Tuning a nanobody against SpaI

The surface to picture is a long stretch of mostly loop on SpaI, a protein from Bacillus subtilis. Flanked by helix and strand, it presents the nanobody with hydrophobic side chains set among charges of both signs.

Here is the target: GSTMHFTDDNENDTSETMESLIDKGKLDQVVYDDQLYHLKEKVDEDKKGKVIGAIGQTFFVDGDGKRWSEEELKEPYISNNPDEIREKKPLRYGKVYSTNEDSDAKDEIIVEFNREYYRAVLIKNEKE

And here is the starting nanobody: QVQLQESGGGLVQAGGSLRLSCAASGRIFRILHMGWFRKAPGKEREFVAAIRWEDGRTYYADSVKGRFAFSRDNAKNTVYLQMNSLKPEDTAVYYCVAEVVQLDEYGDEVIKEYWGQGTQVTVSS

Modelled complex:
């Protein structure tokens, strides 16, 4: 018979969420496939390989750092001070790609963020 | 940029009616909300009415419910505020305001708000 090794959970899994990262101002990190990645430099389109998935979410954040949920955006919120015009900008997370050199490795992926491609490196959990 | 042009203010006797208009023009990808605020001397600006563009739902301050009616013309990016049974306490400068989506230099959606110059409504007793 074959040797069996059971891992009930991926030991590198994170309980972090995209919402929480954004609320904490950690815009250089993303959650993908229950794992945390550190966004690094922008890369050219020729560095991406095949599509392996997507984060597929867009978040809106204002200049004070507040994230606006879809429900909040549906209700009128208009400042009563015309000298403090509020702007809500998107954080658009799109598809996730393998690198063009190693389509099976998940230690390094390419993340589409605000229509640009970023190399992203897995952040491994520390064991105690 | 976005410009809001108000019209329709004026002097009216108590119990009378006025109809305000506000037309939005400029770099608008789509409208999220349009509304009205008013400012009376010695008071802070206060919300009057708003409309959610996606489904036309209207919102009113308690002080104007049943007397004011909000409507829109989607094709002209224009809203109207019908003000009936006017009272002296409705005297104020009325400001049109809009929350719009614009596209930035990369084509990404950005949400901004814009204010009009205001139109005076004076209700005499």
């Amino acid at each position: 018979g074959s040797t069996m090794h059971f891992t009930d959970d991926n030991e590198n899994d994170t309980s972090e969420t995209m919402e929480s990262l954004i609320d904490k101002g950690k815009l250089d990190q993303v959650v993908y496939d229950d794992q945390l990645y550190h966004l690094k430099e922008k890369v050219d389109e020729d560095k991406k390989g095949k599509v392996i998935g997507a984060i597929g979410q867009t978040f809106f954040v204002d200049g004070d750092g507040k994230r606006w949920s879809e429900e909040e955006l549906k209700e009128p919120y208009i400042s009563n001070n015309p000298d403090e015009i509020r702007e809500k900008k998107p954080l658009r997370y799109g598809k996730v790609y393998s690198t063009n050199e190693d389509s099976d490795a998940k230690d390094e992926i390419i993340v589409e963020f605000n229509r640009e491609y970023y190399r992203a490196v897995l952040i491994k959990n520390e064991k105690e | 940029q976005v410009q809001l042009q108000e019209s329709g203010g004026g002097l009216v006797q108590a119990g009378g009616s006025l109809r305000l208009s506000c037309a939005a023009s400029g770099r608008i990808f789509r409208i999220l909300h349009m509304g009205w605020f008013r400012k009376a001397p010695g008071k802070e600006r206060e919300f009057v009415a708003a409309i959610r563009w996606e489904d036309g739902r209207t919102y009113y301050a308690d002080s104007v419910k049943g007397r004011f009616a909000f409507s829109r013309d989607n094709a002209k990016n224009t809203v109207y505020l019908q003000m009936n049974s006017l009272k002296p306490e409705d005297t104020a400068v009325y400001y049109c305001v809009a929350e719009v989506v614009q596209l930035d230099e990369y084509g990404d959606e950005v949400i901004k708000e814009y204010w009009g110059q205001g139109t005076q409504v004076t209700v005499s007793s």

Every structure and every effect on binding you meet here is computed, not measured. Numbering runs sequentially along each chain, without an antibody scheme. Edited residues always belong to the nanobody, and the residues they touch to SpaI. Each round starts from the best design so far, the baseline.

Round 1. We begin with R52D, R57K, Y106F and G107Y. In CDR2, R52 forms a salt bridge with SpaI's E75 and hydrogen-bonds to the K74 backbone, while the other three only graze the target. This variant is predicted to bind less strongly, so we keep the starting design. No reliable pose emerges. Placing an acid beside E75 may be the trouble, but four edits share the result.

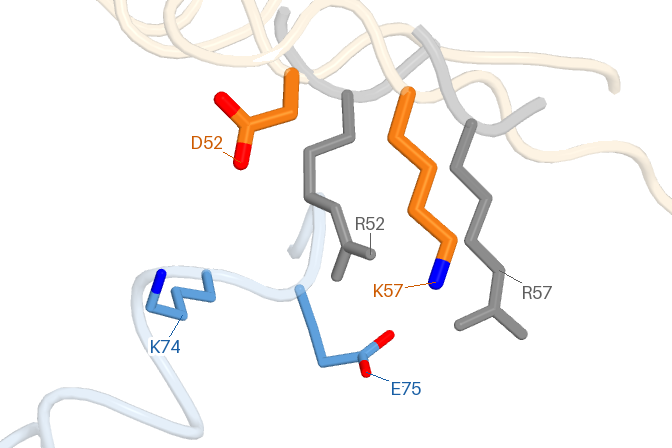
R52D and R57K beside SpaI's K74 and E75, with old side chains gray, new ones orange and target residues blue. These views use one predicted model apiece and draw its polar contacts as dashes; the text follows the consensus of the predictions, so the two can differ.

Round 2. Next come E54D and E113N. E54 brushes SpaI's K74, and E113, in CDR3, rests on I78 and S79, bonding to the S79 backbone. With these edits, the binder is predicted to grip better, and it becomes the baseline. The pose shifts: D54 makes a salt bridge with K74, N113 meets I85, and the nanobody's framework residue F47 reaches I78 and N80. The shorter side chains may let it settle more comfortably, though we cannot divide the credit.

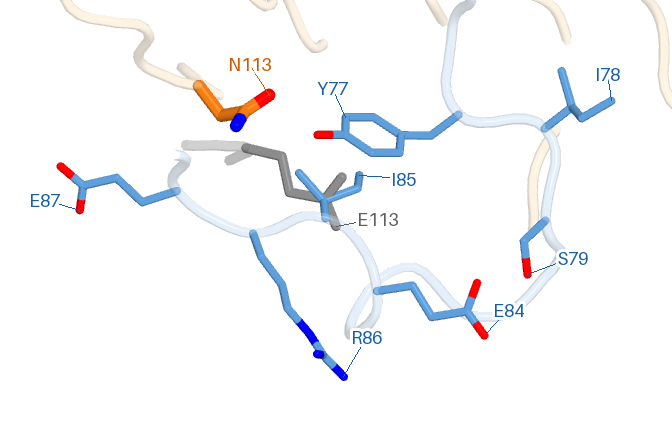
E113N with SpaI's I78, S79, I85 and neighbors.

Round 3. Now take R52S, D54S, Y59H and I111L. R52 pairs with SpaI's E71 and E75, and D54 with K74. Y59 bonds to E75 and covers P76 and I78, while I111 sits against F60 and L73. The four make for a far worse binder in the prediction, and we drop them. There is no dependable structure, but two serines cannot supply CDR2's salt bridges, which plausibly contributes.

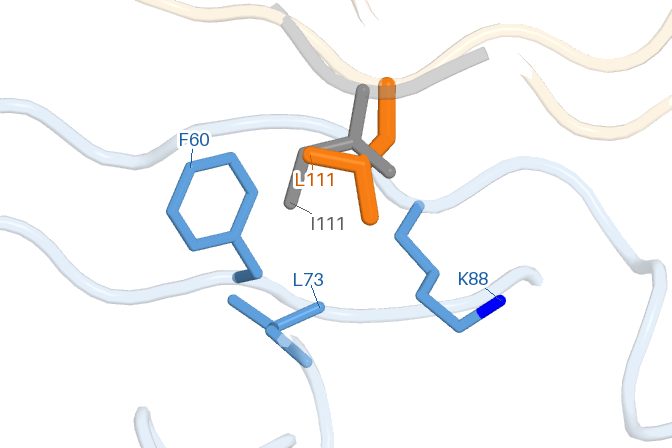
I111L beside SpaI's F60, L73 and K88.

Round 4. Consider L32Y, D54Q, I111W and K112Y. L32, in CDR1, skims SpaI's L73 and K74, I111 contacts F60 and L73, and D54 and K112 pair with K74 and E87 respectively. Modelled engagement falls far below the baseline, which stands. The variant finds no convincing placement. It removes two paired charges and adds three large rings, so lost attraction and crowding are both candidates.

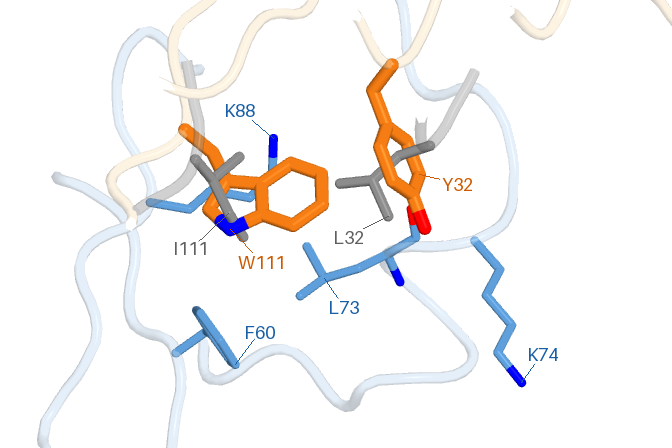
I111W and L32Y near SpaI's F60, L73, K74 and K88.

Round 5. Here we have L32I, Y59H, D108Y and N113A. L32 hardly reaches SpaI, Y59 bonds to its E75, D108 bridges to R92 and R115, and N113 leans on I85. Predicted affinity comes out far behind, and nothing is kept. The pose is uncertain, but tyrosine cannot offer two arginines the charge that aspartate does, which may be part of the cost.

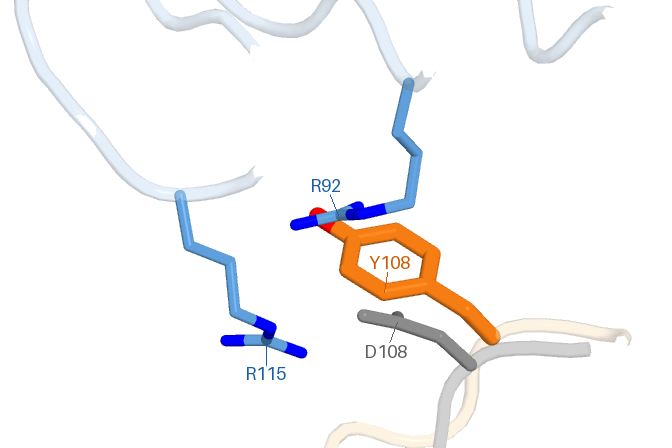
D108Y, laid onto the earlier design's pose, beside SpaI's R92 and R115.

Round 6. The edits are L32V and I111L. L32 lies at the fringe of SpaI's L73 and K74, and I111 presses on F60 and L73. This variant is expected to bind much less strongly, so the baseline holds. Although both edits preserve hydrophobic character, no trustworthy complex results. That suggests side-chain shape matters at one or both positions.

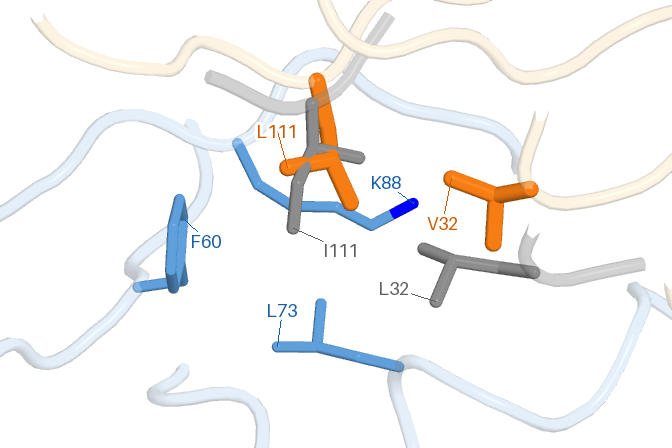
I111L and L32V with SpaI's F60, L73 and K88.

Round 7. Try R57K, Y106K, I111V and N113D. R57 grazes SpaI's E75, Y106 lies against R115 and bonds to it through the backbone, I111 touches F60 and L73, and N113 touches I85. This binder is expected to grip worse, and we set it aside. Neither lysine finds a lasting partner, while D113 adds a bond to the R86 backbone. V111 keeps F60 but trades L73 for K88, perhaps because valine is too short to span the patch.

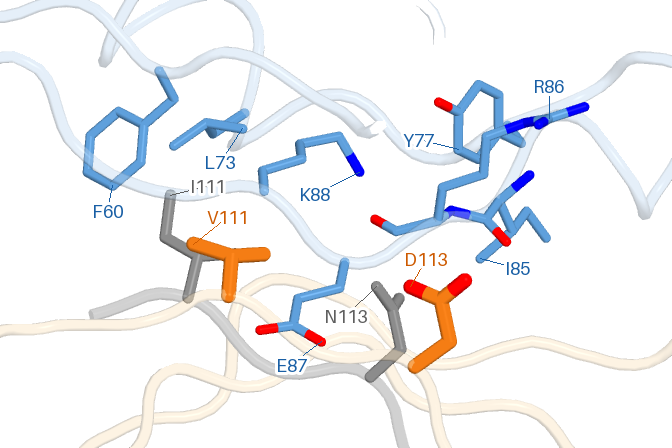
I111V and N113D among SpaI's F60, L73, I85, R86 and K88.

Round 8. Now L32S accompanies I111L. Again, L32 has only glancing contact with SpaI, and I111 rests on its F60 and L73. The pair makes for a much worse predicted binder, with no settled pose, and is discarded. Leucine at 111 recurs from rounds 3 and 6, making it the natural suspect, although it has not been tested alone.

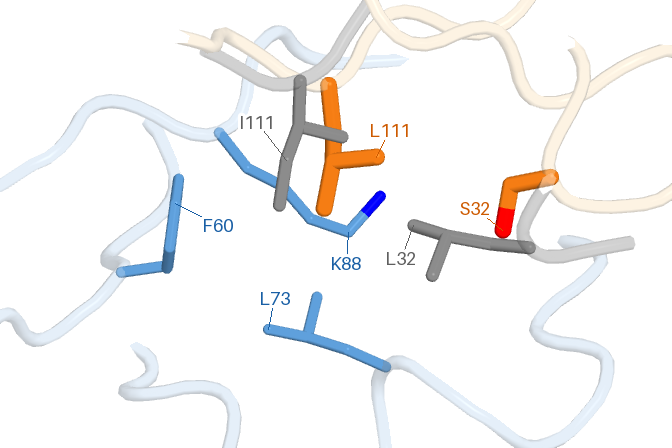
I111L and L32S with SpaI's F60, L73 and K88.

Round 9. Within CDR3, we take Y106F and D108N. Y106 contacts SpaI's R115, and D108 forms salt bridges with R92 and R115. Computed engagement improves, and both edits enter the baseline. Those bridges disappear, but N108 bonds to the N114 backbone and F106 meets E116. The nanobody's G107 and I111 also gain backbone bonds, to R115 and K88 respectively. A better-seated loop may outweigh the lost charge pairing.

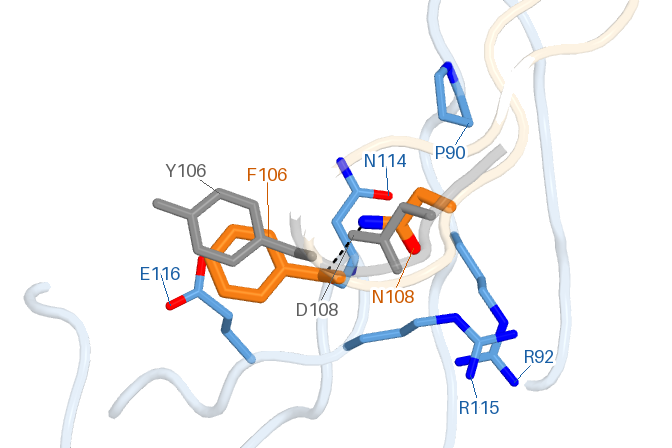
D108N and Y106F near SpaI's R92, N114, R115 and E116, with the old binder laid onto the new pose.

Round 10. N108D and N113E restore two starting residues. N108 currently bonds to SpaI's backbone at N114, and N113 does so at I85 and R86. Modelled affinity comes out far behind, so both asparagines stay. D108 regains its salt bridges and E113 returns to I78 and S79, but the loop loses contacts with E116 and P90, along with G107's bond to R115. Salt bridges alone apparently do not decide the matter.

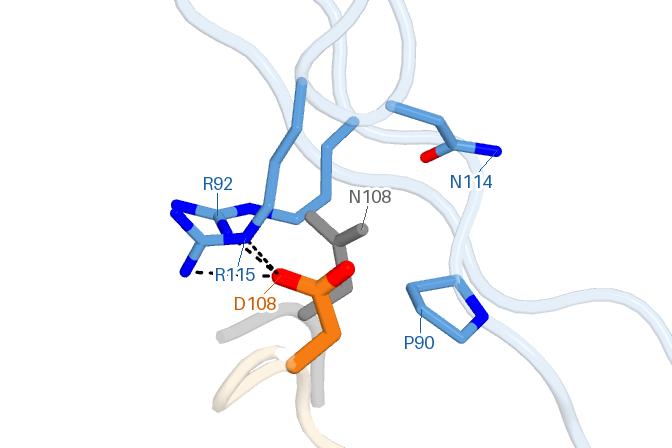
N108D beside SpaI's P90, R92, N114 and R115.

Round 11. Next are Y59S, E99P, G107S and N113K. Y59 contacts SpaI's E75 and P76, E99 pairs with K88, G107 bonds to R115, and N113 holds the backbone of I85 and R86. The variant is predicted to bind far less strongly, and we leave it. With no reliable structure, we can only infer causes: proline removes a charge and constrains CDR3, while lysine brings positive charge toward a basic stretch of SpaI.

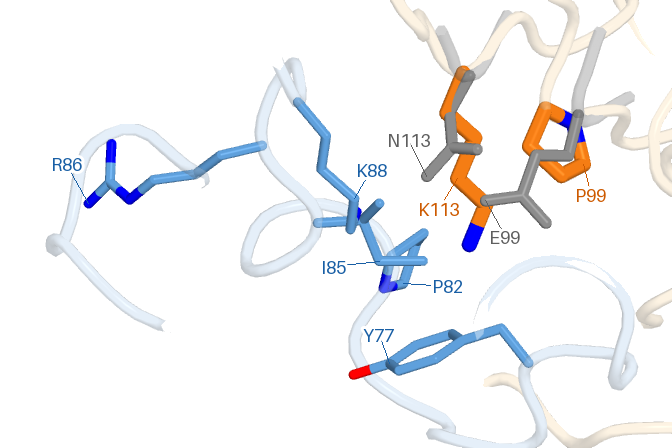
N113K and E99P near SpaI's Y77, I85, R86 and K88.

Round 12. Consider G107Y and K112H. The G107 backbone bonds to SpaI's R115, and K112 lies against E87. With these edits, the predicted grip is worse, and the baseline is unchanged. H112 still meets E87, but Y107 merely brushes R115, and its neighbors F106 and N108 lose contacts with E116, N114 and R115. Glycine may allow a loop shape that tyrosine resists.

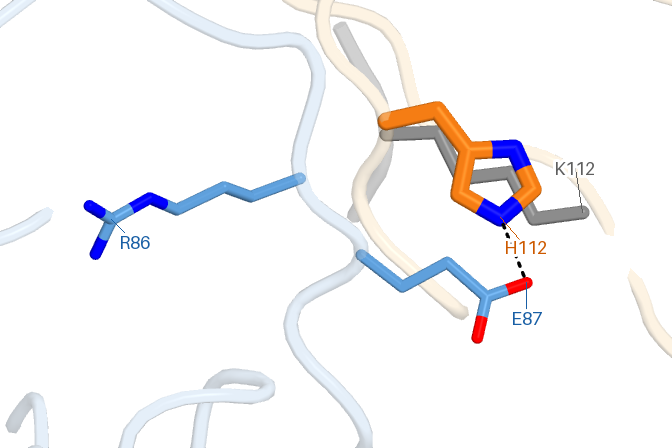
K112H beside SpaI's R86 and E87.

Round 13. Here are H33Y and V110Y. H33, in CDR1, bonds to the backbone of SpaI's L73 and K74 and rests on E75 and P76, while V110 touches E87 and P90. The prediction is a far worse binder, so neither edit stays. Both tyrosines keep the packing partners, but position 33 loses its hydrogen bonds. That may contribute, though the contacts do not fully explain so large a drop.

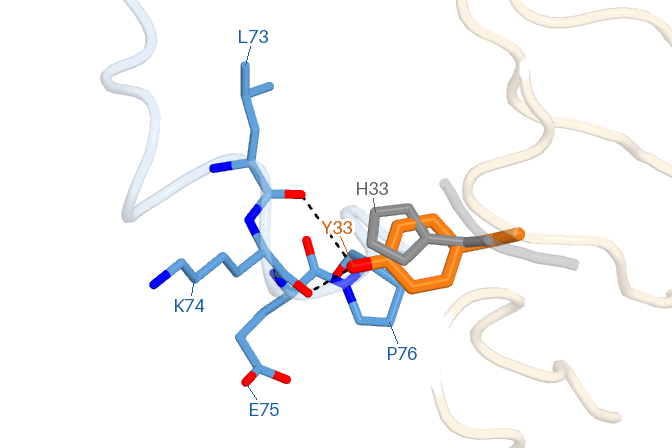
H33Y with SpaI's L73, K74, E75 and P76.

Round 14. Now we try E99M and E109Y. E99 forms a salt bridge with SpaI's K88, whereas E109 scarcely reaches F60 and P90. Predicted engagement is sharply reduced, and we keep the baseline. No clear pose emerges. As in round 11, K88 loses its acidic partner, a plausible cause that neither round isolates.

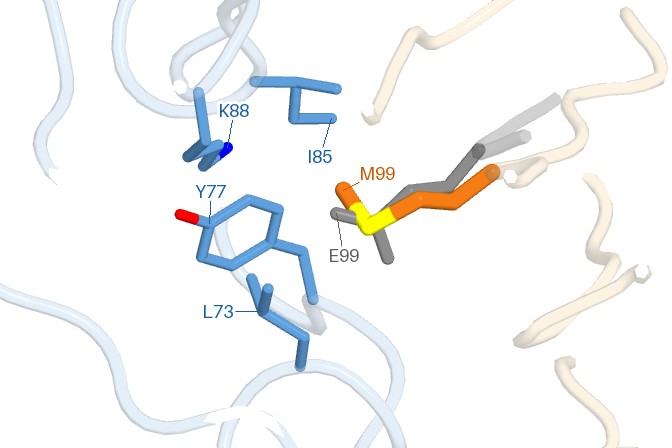
E99M among SpaI's L73, Y77, I85 and K88.

Round 15. Take I111M and N113L. I111 nestles against SpaI's F60, L73 and K88, with a backbone bond to K88, and N113 bonds to the backbone of I85 and R86. Computed affinity trails the baseline by a wide margin, and both edits go. The placement is unresolved. Leucine's side chain cannot hydrogen-bond, and flexible methionine may fit the hydrophobic patch less snugly.

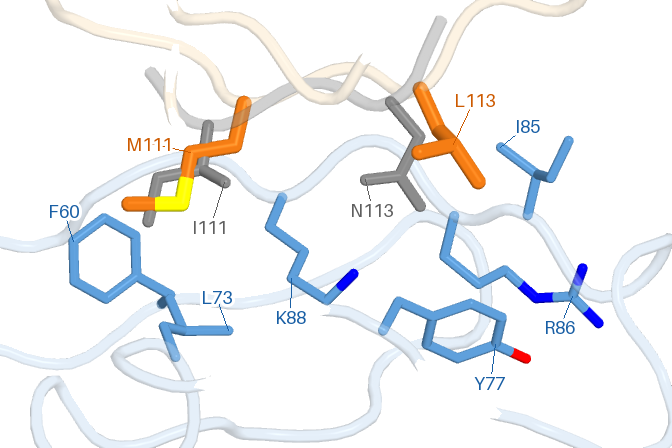
I111M and N113L near SpaI's F60, L73, I85, R86 and K88.

Round 16. The edits are F106Y and I111Y. F106 rests on SpaI's E116, and I111 on F60, L73 and K88. This variant is expected to bind much more weakly and is not carried forward. It yields no dependable complex. A bulky, polar-tipped ring at 111 seems the likelier problem, since earlier baselines accommodate tyrosine at 106.

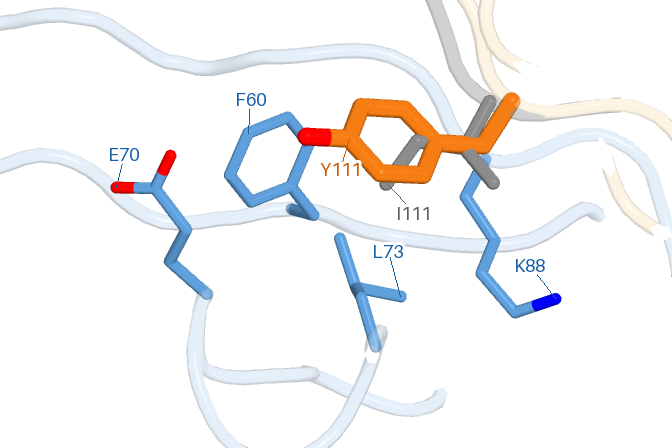
I111Y beside SpaI's F60, E70, L73 and K88.

Round 17. Now come V97I, N108D, E109R and V110D. V97 has no regular partner, N108 contacts SpaI's N114 and R115, E109 grazes F60 and P90, and V110 touches E87 and P90. This binder is predicted to grip better, and all four edits join the baseline. I97 reaches I85, D108 pairs with R115, and D110 pairs with R92. R109 lies on F60, forms a salt bridge with E70 and makes a backbone bond to R92. Matching several charges together may repay the backbone bonds lost at the nanobody's G107 and I111.

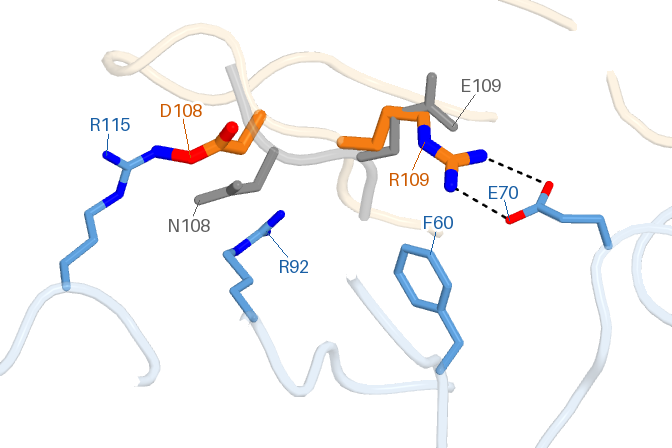
N108D and E109R with SpaI's F60, E70, R92 and R115, the old binder laid onto the new pose.

Round 18. F106Y, R109E, D110V and N113E each restore a starting residue. F106 touches SpaI's R115, R109 pairs with E70, D110 pairs with R92, and N113 only skims Y77, I85 and R86. Predicted affinity comes out far behind, so the baseline stays. E109 still touches F60 and V110 finds E87, but both salt bridges vanish, as does one from the nanobody's D104 to R92. This supports a role for charge matching without singling out an edit.

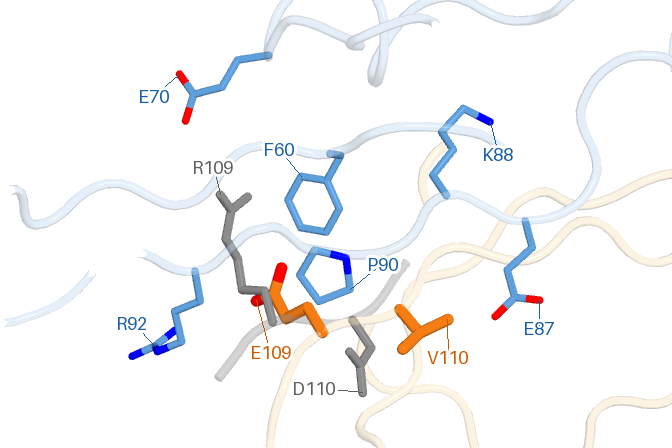
R109E and D110V among SpaI's F60, E70, E87 and R92.

The best design is therefore the one from round 17, predicted to bind far better than the start. It carries E54D, V97I, Y106F, E109R, V110D and E113N, with position 108 back at aspartate, and its interface is modelled with confidence.

Here is its sequence: QVQLQESGGGLVQAGGSLRLSCAASGRIFRILHMGWFRKAPGKEREFVAAIRWDDGRTYYADSVKGRFAFSRDNAKNTVYLQMNSLKPEDTAVYYCIAEVVQLDEFGDRDIKNYWGQGTQVTVSS

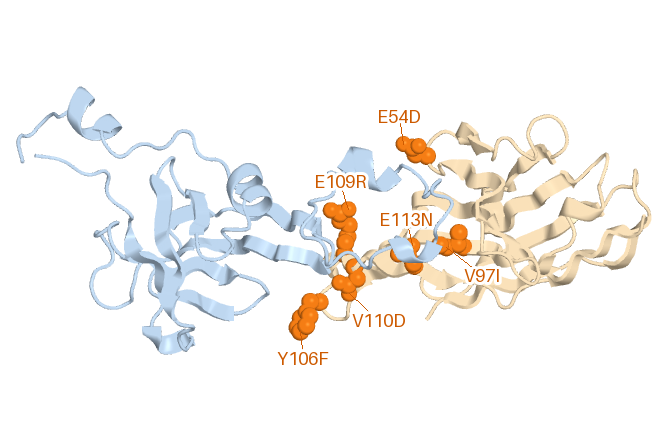
The whole final complex, with SpaI pale blue, the nanobody pale orange and side chains that differ from the start as orange spheres.

So what does SpaI want from a binder? Because the edits come in groups, each preference is an inference. The predictions favor isoleucine at nanobody position 111, against the target's F60 and L73. Every variant replacing it falls behind, and only the one with valine, which also branches next to the backbone, keeps a credible pose. Further packing comes from the nanobody's F37, F47, I97 and W115, which together cover SpaI's Y77, I78, P82 and I85.

Around that packing, the predictions favor complementary charges. On the nanobody, that means arginine at 52 for SpaI's E71 and E75 and at 109 for E70, with acids at 54 for K74, at 99 for K88, and at 104 and 110 for R92. Position 108 can take aspartate or asparagine, seemingly depending on its neighbors. The favored designs also keep H33 and Y59 hydrogen-bonding around the target's E75, with phenylalanine at 106, glycine at 107 and asparagine at 113. What the predictions counsel against is reshaping 111, putting tyrosine at 33 or 107, and removing the paired charges at 52, 54 or 99.